An arginine projected from a strand of small ribosomal subunit protein bS16, from an unclassified Elusimicrobiota bacterium, at the site occupied by a 69-residue minibinder. Every structure and binding outcome described here came from computation, not experiment.

Target sequence: MVRIRFQREGKPGQAYYRLVAVDRRAKRDGRPIEVIGYYNPRLEKEKLKLDEARLTYWRSQGALPSDTVKNLLVESGIWKPTK

Starting binder: SPADDALDGLLAFIQSVVRRGPDPRLARRIIERASREFERNRPRYSRSMALLGADVLENAFEAVDARLQ

Predicted structure:
């Protein structure tokens, strides 16, 4: 079973988040099947970089997004830049 | 924002407890306390950080619970 979730990376104050497809059974070793995007909450613009084709592919294969992914990325896939 | 910075520090601490904690029962209690602090302060966080923090906490509970089985 594949899940789509964020993984926090980096040091305190320099954190960023990888958007990953990961096998639920393999989560203990932390290696994702694929990194499909990045999110950096500290940037002013373009906080989210996402390969939408890969997200669509994994969703078509039945991958389950976390609640955070649902709220942040599904909505942000149609988000307008606000600046 | 100072609140978002404090949350990021809390998340880094949670990850270290999961990775380096020798006793999963103690780790779970620590993460439970951190979860309560997160929820208490949730209105102070930016929306994006609150969402990311929730994901980090969920993953931390899953990792620790796997060690308890």

Helix 1 of the binder met that arginine, target R8, while helix 3 ran past target F6, Y39 and T68. Each mutant was made from the working design, the best so far, and its mutations were carried forward only where stated. Mutated positions always belong to the binder.

## Mutant 1

A to S at position 54 was paired with D to T at position 55. A54 had grazed target T68, while D55 had rested against T68 and hydrogen-bonded to target S66 and the F6 backbone. Predicted binding went down sharply, and no reliable pose emerged. Branched threonine may have been unable to reach the aspartate's partners.

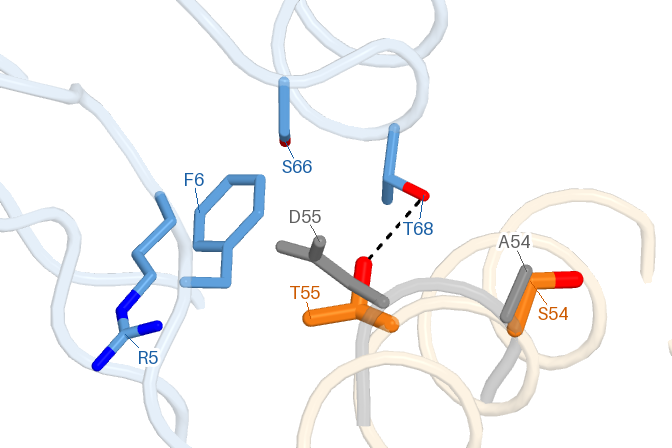
A to S at position 54 and D to T at position 55 near target F6, S66 and T68, with old side chains gray, new ones orange and target residues blue. Throughout, dashed lines are the polar contacts of just the one model drawn; a bond that most other predictions lack is treated as absent in the text.

## Mutant 2

The mutations were A to S at position 12, G to S at position 21 and S to E at position 48. A12 had touched target P12, S48 had touched target Y39, and loop residue G21 had lacked a steady partner. The mutant was predicted to be a better binder and became the working design. S12 still met P12 and S21 stayed free, while E48 formed a salt bridge with target K47. That charge pair was the likeliest explanation, although it was not tested alone.

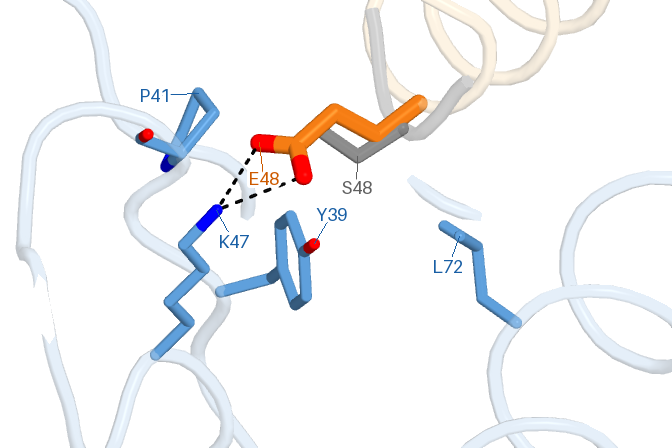
S to E at position 48, with target Y39, P41 and K47.

## Mutant 3

D to N at position 55 accompanied E to D at position 58. D55 had hydrogen-bonded to target S66, T68 and the F6 backbone, and E58 had paired with target R3. The modelled complex seemed more tightly bound, and both mutations were carried forward. N55 kept the backbone bond and lay against F6 and T68, D58 let go of R3, and binder S12 gained a hydrogen bond to target R8. A neutral amide may have been easier to bury than aspartate's short, charged side chain, but the two mutations were not separated.

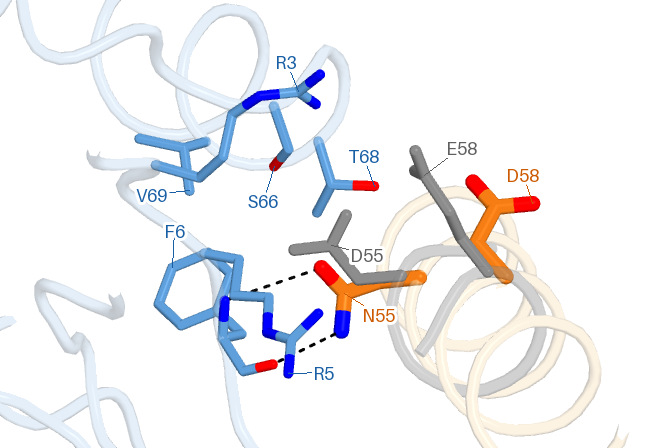
D to N at position 55 and E to D at position 58, with target R3, F6, S66 and T68.

## Mutant 4

N to E at position 55 came with A to R at position 63. N55 had engaged target F6 and T68, whereas A63 had made no steady contact. This form was predicted to perform on a par with the working design, which was retained. E55 preserved those contacts and added target R5 and S66, R63 brushed target D29 and G30, and binder E48 left target P41. Glutamate's longer reach may have offset the cost of its charge.

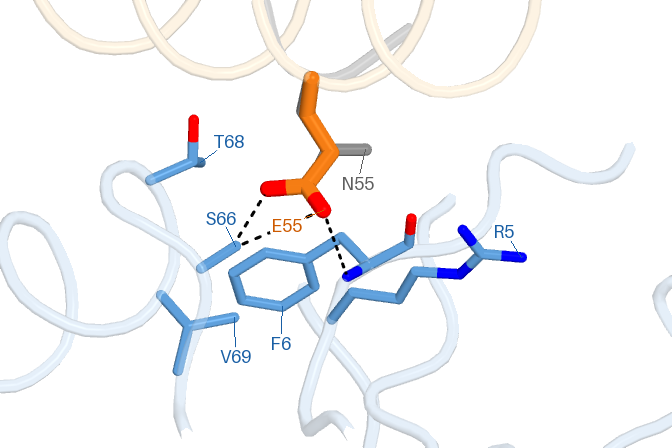
N to E at position 55, with target R5, F6, S66 and T68.

## Mutant 5

S to E at position 16 joined N to E at position 55 and A to R at position 63. Of the old residues, only N55 had steadily touched the target, at F6 and T68. The binder was expected to be about equally potent, and the working design stood. E55 behaved as before, and E16 and R63 found no lasting partner. Binder S12 lost its bond to target R8, and binder E48 no longer lay against target Y39 and P41. Comparison with mutant 4 suggested that glutamate at position 16 mattered little.

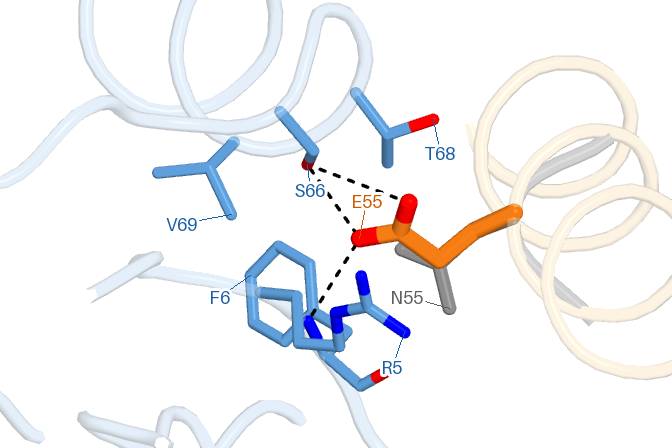
N to E at position 55, beside target R5, F6 and S66.

## Mutant 6

E to R at position 48 was combined with E to I at position 62. E48 had hydrogen-bonded to target Y39, touched P41 and paired with K47, while E62 had formed a salt bridge with target R5. Computed binding fell steeply, and the binder could not be placed with confidence. Both mutations removed an acid facing a basic target residue, and K47 may also have repelled the arginine.

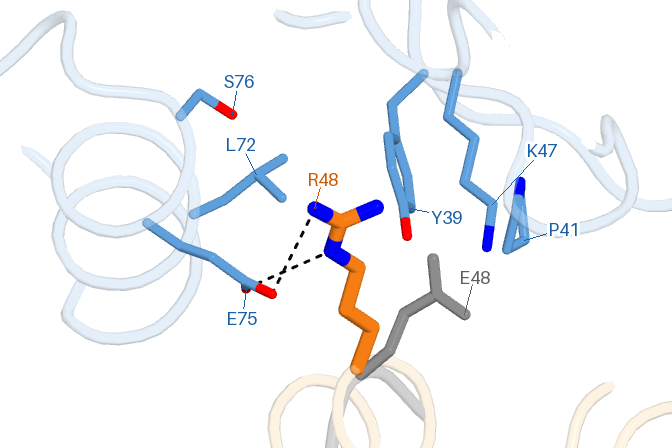
E to R at position 48, with target Y39, K47 and E75.

## Mutant 7

This mutant carried S to I at position 12 and L to N at position 51. S12 had bonded to target R8 and touched P12. L51 had leaned on target N71 and L72, with its backbone bonded to T68. A far poorer binder was predicted, with no dependable pose. Isoleucine has no hydroxyl to offer R8, and polar asparagine probably suited L72 poorly, so either could have been responsible.

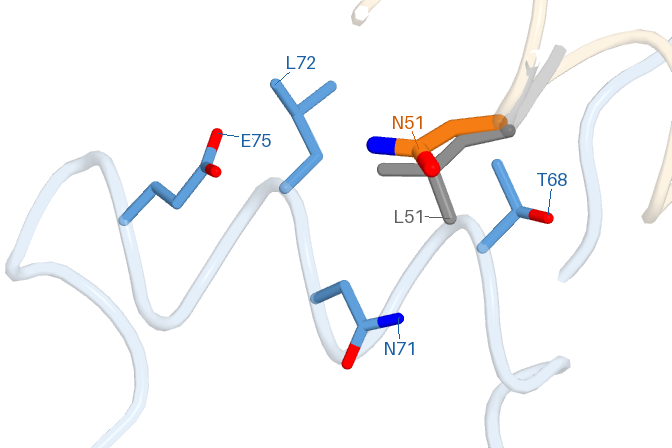
L to N at position 51, with target T68, N71 and L72.

## Mutant 8

N to D at position 55 was made alongside E to Q at position 62. N55 had contacted target F6 and T68, and E62 had paired with target R5. In the prediction, this form performed far worse than the working design. D55 bonded to target S66 and the F6 backbone but no longer nestled against F6, and Q62 only skimmed R5. Binder S12 lost its bond to target R8, and binder E48 its packing against target Y39 and P41. Burying aspartate and giving up a salt bridge may both have contributed.

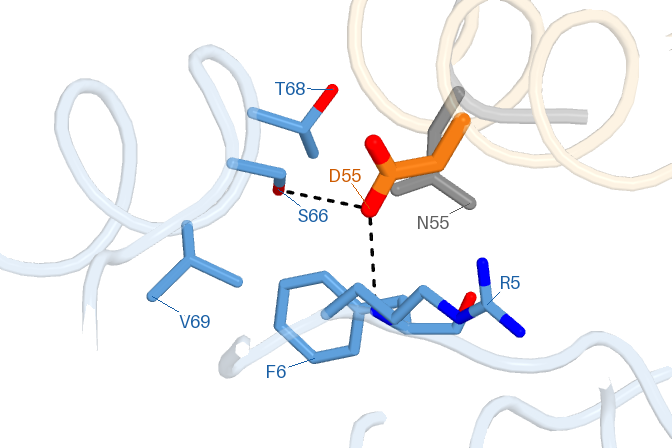
N to D at position 55, with target R5, F6, S66 and T68.

## Mutant 9

R to H at position 47 accompanied E to R at position 48. R47 had formed a salt bridge with target E75, and E48 had engaged target Y39, P41 and K47. The pair was expected to render the binder much less potent. H47 hydrogen-bonded to E75, R48 took over the salt bridge, and binder L52 lost touch with target P41 and L72. The new pairing apparently could not compensate for leaving K47 and loosening the hydrophobic packing.

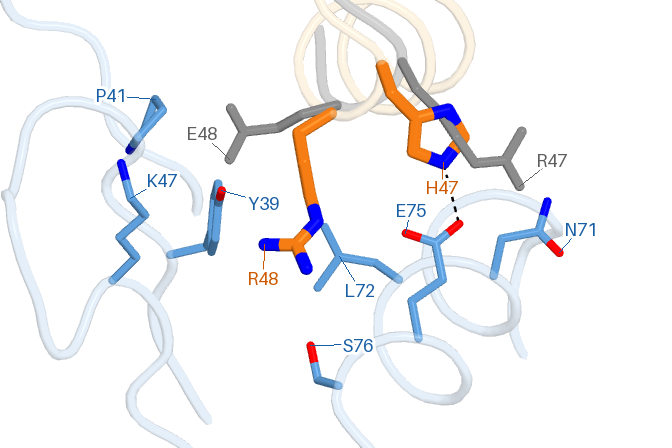
R to H at position 47 and E to R at position 48, with target Y39, K47 and E75.

## Mutant 10

D to E at position 8 was paired with M to F at position 49. D8 had held target R8 through a salt bridge and its own backbone, and had bonded to the target G13 backbone. M49 had rested on target P41. Predicted binding dropped greatly. E8 kept R8 but lost G13, while F49 still met P41. The longer acid may have fitted this target loop poorly, although a cost from the bulky ring could not be excluded.

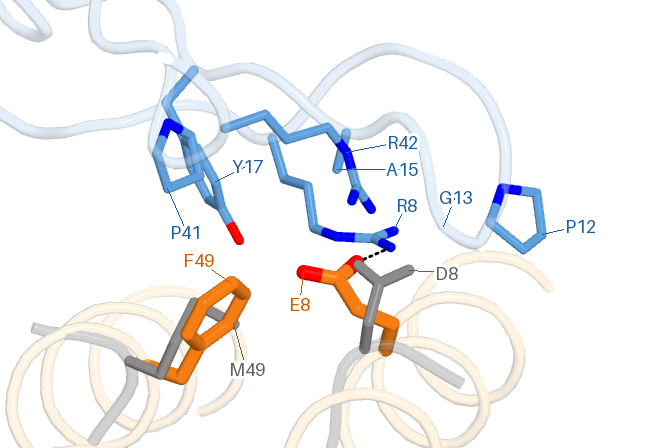
D to E at position 8 and M to F at position 49, with target R8, G13 and P41.

## Mutant 11

The mutations were D to G at position 8 and N to E at position 59. D8 had linked target R8 and G13, while N59 had lain against target R5 and bonded to the F6 backbone. The result was predicted to be a much poorer binder, and its placement was uncertain. Glycine removed the acid facing R8 and may have destabilized helix 1, while glutamate lacked the amide's ability to donate a hydrogen bond.

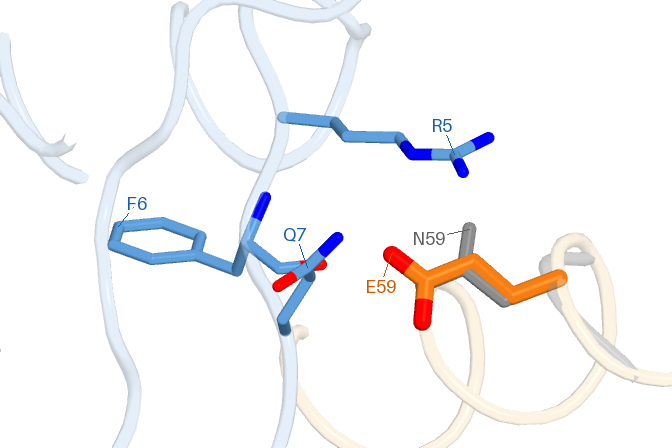
N to E at position 59, overlaid on the earlier design's pose, with target R5, F6 and Q7.

## Mutant 12

Q to H at position 15 came with N to Q at position 59. Q15 had hydrogen-bonded to the backbone and side chain of target R8, and N59 had met target R5 and the F6 backbone. The computed complex seemed far more loosely bound, with no convincing arrangement. Bonds to a backbone demand close geometry, which a rigid ring or a longer amide may have upset.

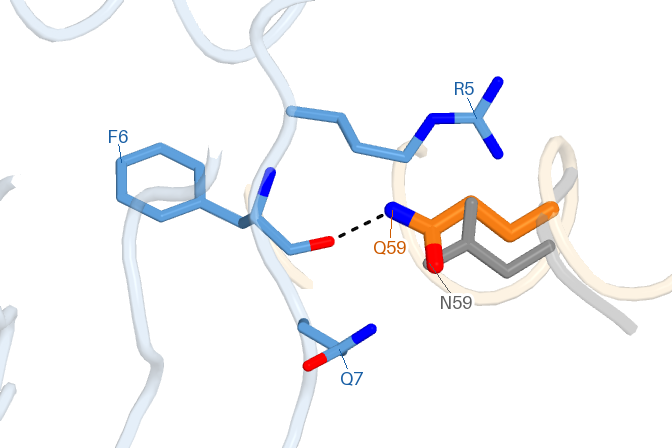
N to Q at position 59, with target R5, F6 and Q7.

## Mutant 13

Helix 1 received D to S at position 8 and L to H at position 11. D8 had engaged target R8 and G13, and L11 had pressed against R8. This form was predicted to perform far worse than the working design and yielded no trustworthy pose. The arginine presumably lost both a countercharge and a nonpolar support.

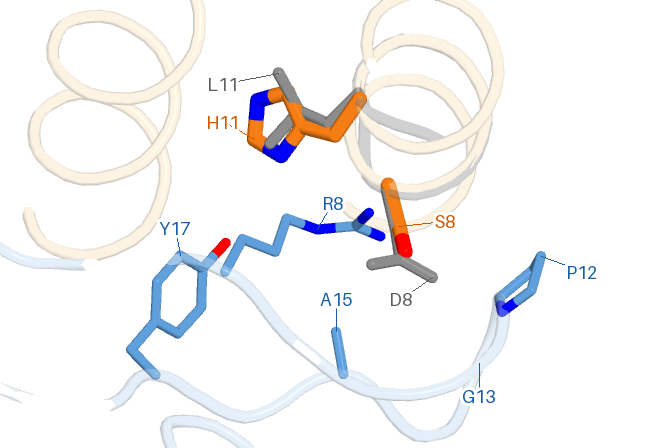
D to S at position 8 and L to H at position 11, overlaid on the earlier design's pose, with target R8 and G13.

## Mutant 14

E to L at position 48 was combined with N to T at position 55. E48 had contacted target Y39, P41 and K47, and N55 had met target F6 and T68. The binder was expected to be far less potent, and its position remained unresolved. Leucine could not pair with K47, and threonine may have fitted poorly, as suspected in mutant 1, though it was never tested alone.

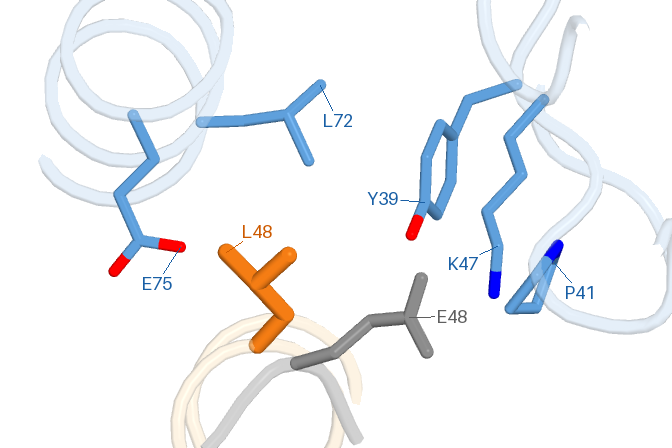
E to L at position 48, with target Y39, P41 and K47.

## Mutant 15

L to I at position 11 accompanied E to W at position 48. L11 had flanked target R8, while E48 had paired with target K47 beside Y39 and P41. Modelled binding went down markedly, leaving no pose reliable enough to interpret. Tryptophan removed the charge and may have crowded the site, and isoleucine's branching may have altered the fit against R8.

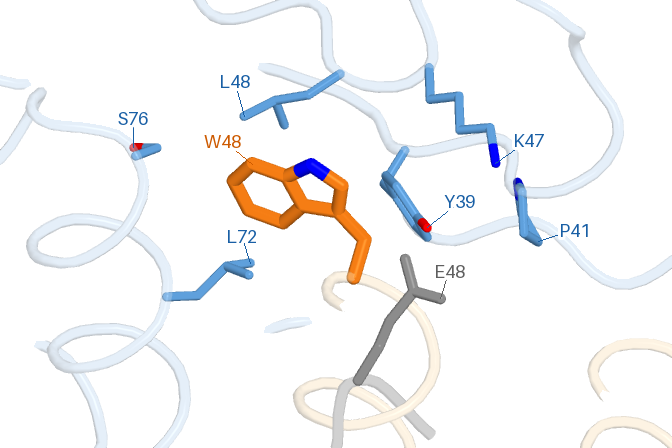
E to W at position 48, with target Y39, P41, K47 and L72.

## Mutant 16

E to F at position 48 was made with L to M at position 51. E48 had engaged target Y39, P41 and K47, and the L51 side chain had touched target N71 and L72. The mutations were predicted to leave a far poorer binder. F48 lay against Y39 and L72, and M51 against target T68 and N71. Binder L52 lost L72, and binder S12 its bond to target R8. The ring may have displaced the leucine's packing while sacrificing the salt bridge.

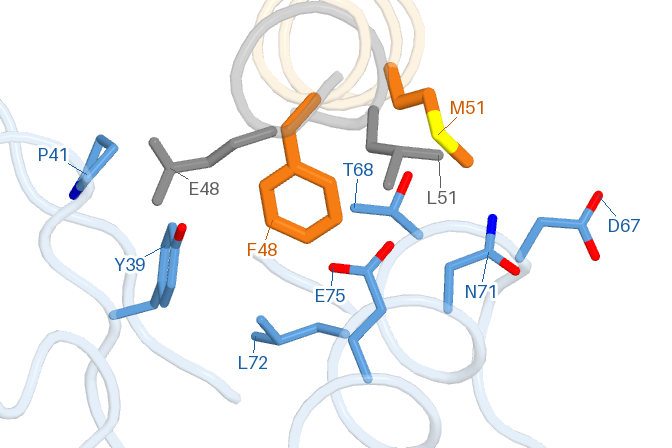
E to F at position 48 and L to M at position 51, with target Y39, T68, N71 and L72.

## Mutant 17

This mutant combined S to A at position 12, V to N at position 56 and N to D at position 59. S12 had met target R8 and P12, V56 had rested against R8, and N59 had contacted target R5 and the F6 backbone. The modelled complex seemed much more loosely bound and had no well-defined geometry. Disturbed surroundings for R8 and the loss of a hydrogen-bond donor near F6 were both plausible causes.

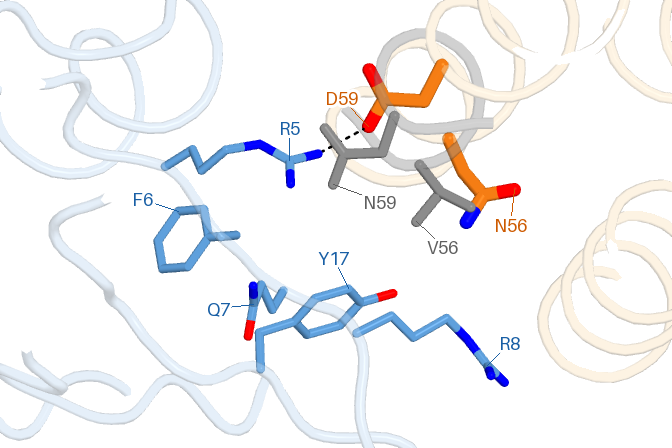
V to N at position 56 and N to D at position 59, with target R5, F6 and R8.

## Mutant 18

L to Q at position 51 was paired with E to D at position 62. L51 had touched target N71 and L72 and bonded through its backbone to T68, while E62 had paired with target R5. This form was predicted to perform far worse than the working design. Q51 kept T68 and N71 but lost L72, and D62 retained the salt bridge. Weaker hydrophobic packing may have contributed, but the contacts did not fully explain so large a drop.

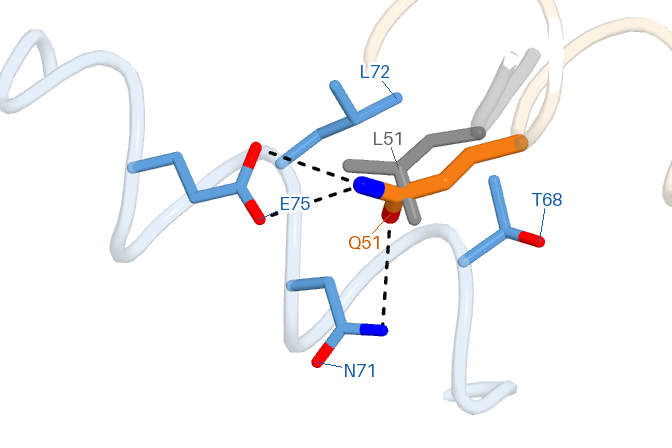
L to Q at position 51, with target T68, N71 and L72.

## The resulting design

Mutant 3 was the best design overall, with a confidently modelled interface and better predicted binding than the start. It carried A to S at position 12, G to S at position 21, S to E at position 48, D to N at position 55 and E to D at position 58.

Final binder: SPADDALDGLLSFIQSVVRRSPDPRLARRIIERASREFERNRPRYSREMALLGANVLDNAFEAVDARLQ

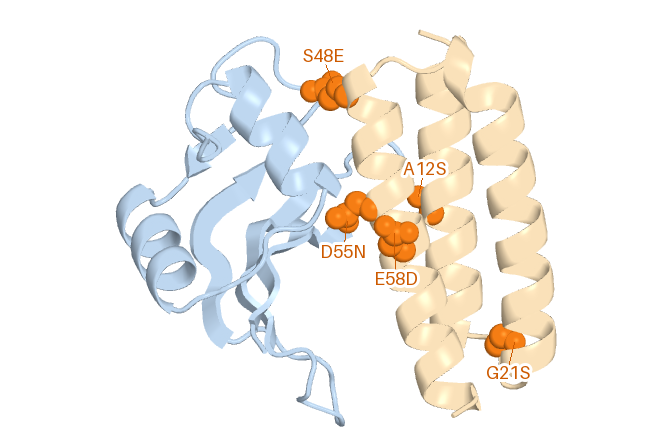
The whole final complex, with the target pale blue, the binder pale orange and side chains that differ from the start as orange spheres.

## What the target wanted

Because mutations came in groups, preferences at single positions remained inferences. The predictions favored surrounding target R8 with a short acid at binder position 8, hydrogen-bonding serine and glutamine at 12 and 15, and nonpolar leucine and valine at 11 and 56. Along the target F6 backbone they favored asparagines at binder positions 55 and 59, with glutamate apparently tolerated at 55.

The favored hydrophobic contact centered on binder L52, never mutated, among target F6, Y17, Y39, P41 and L72, flanked by binder M49 and L51. Complementary charges bordered it: binder R47, E48 and E62 faced target E75, K47 and R5, respectively. The salt bridge from position 58 appeared dispensable.

The predictions disfavored mutants with basic or bulky hydrophobic residues at 48, polar residues at 51, threonine at 55 or no acid at 62. They also argued against changing side-chain length at 8 or 59, where the binder met the target's backbone.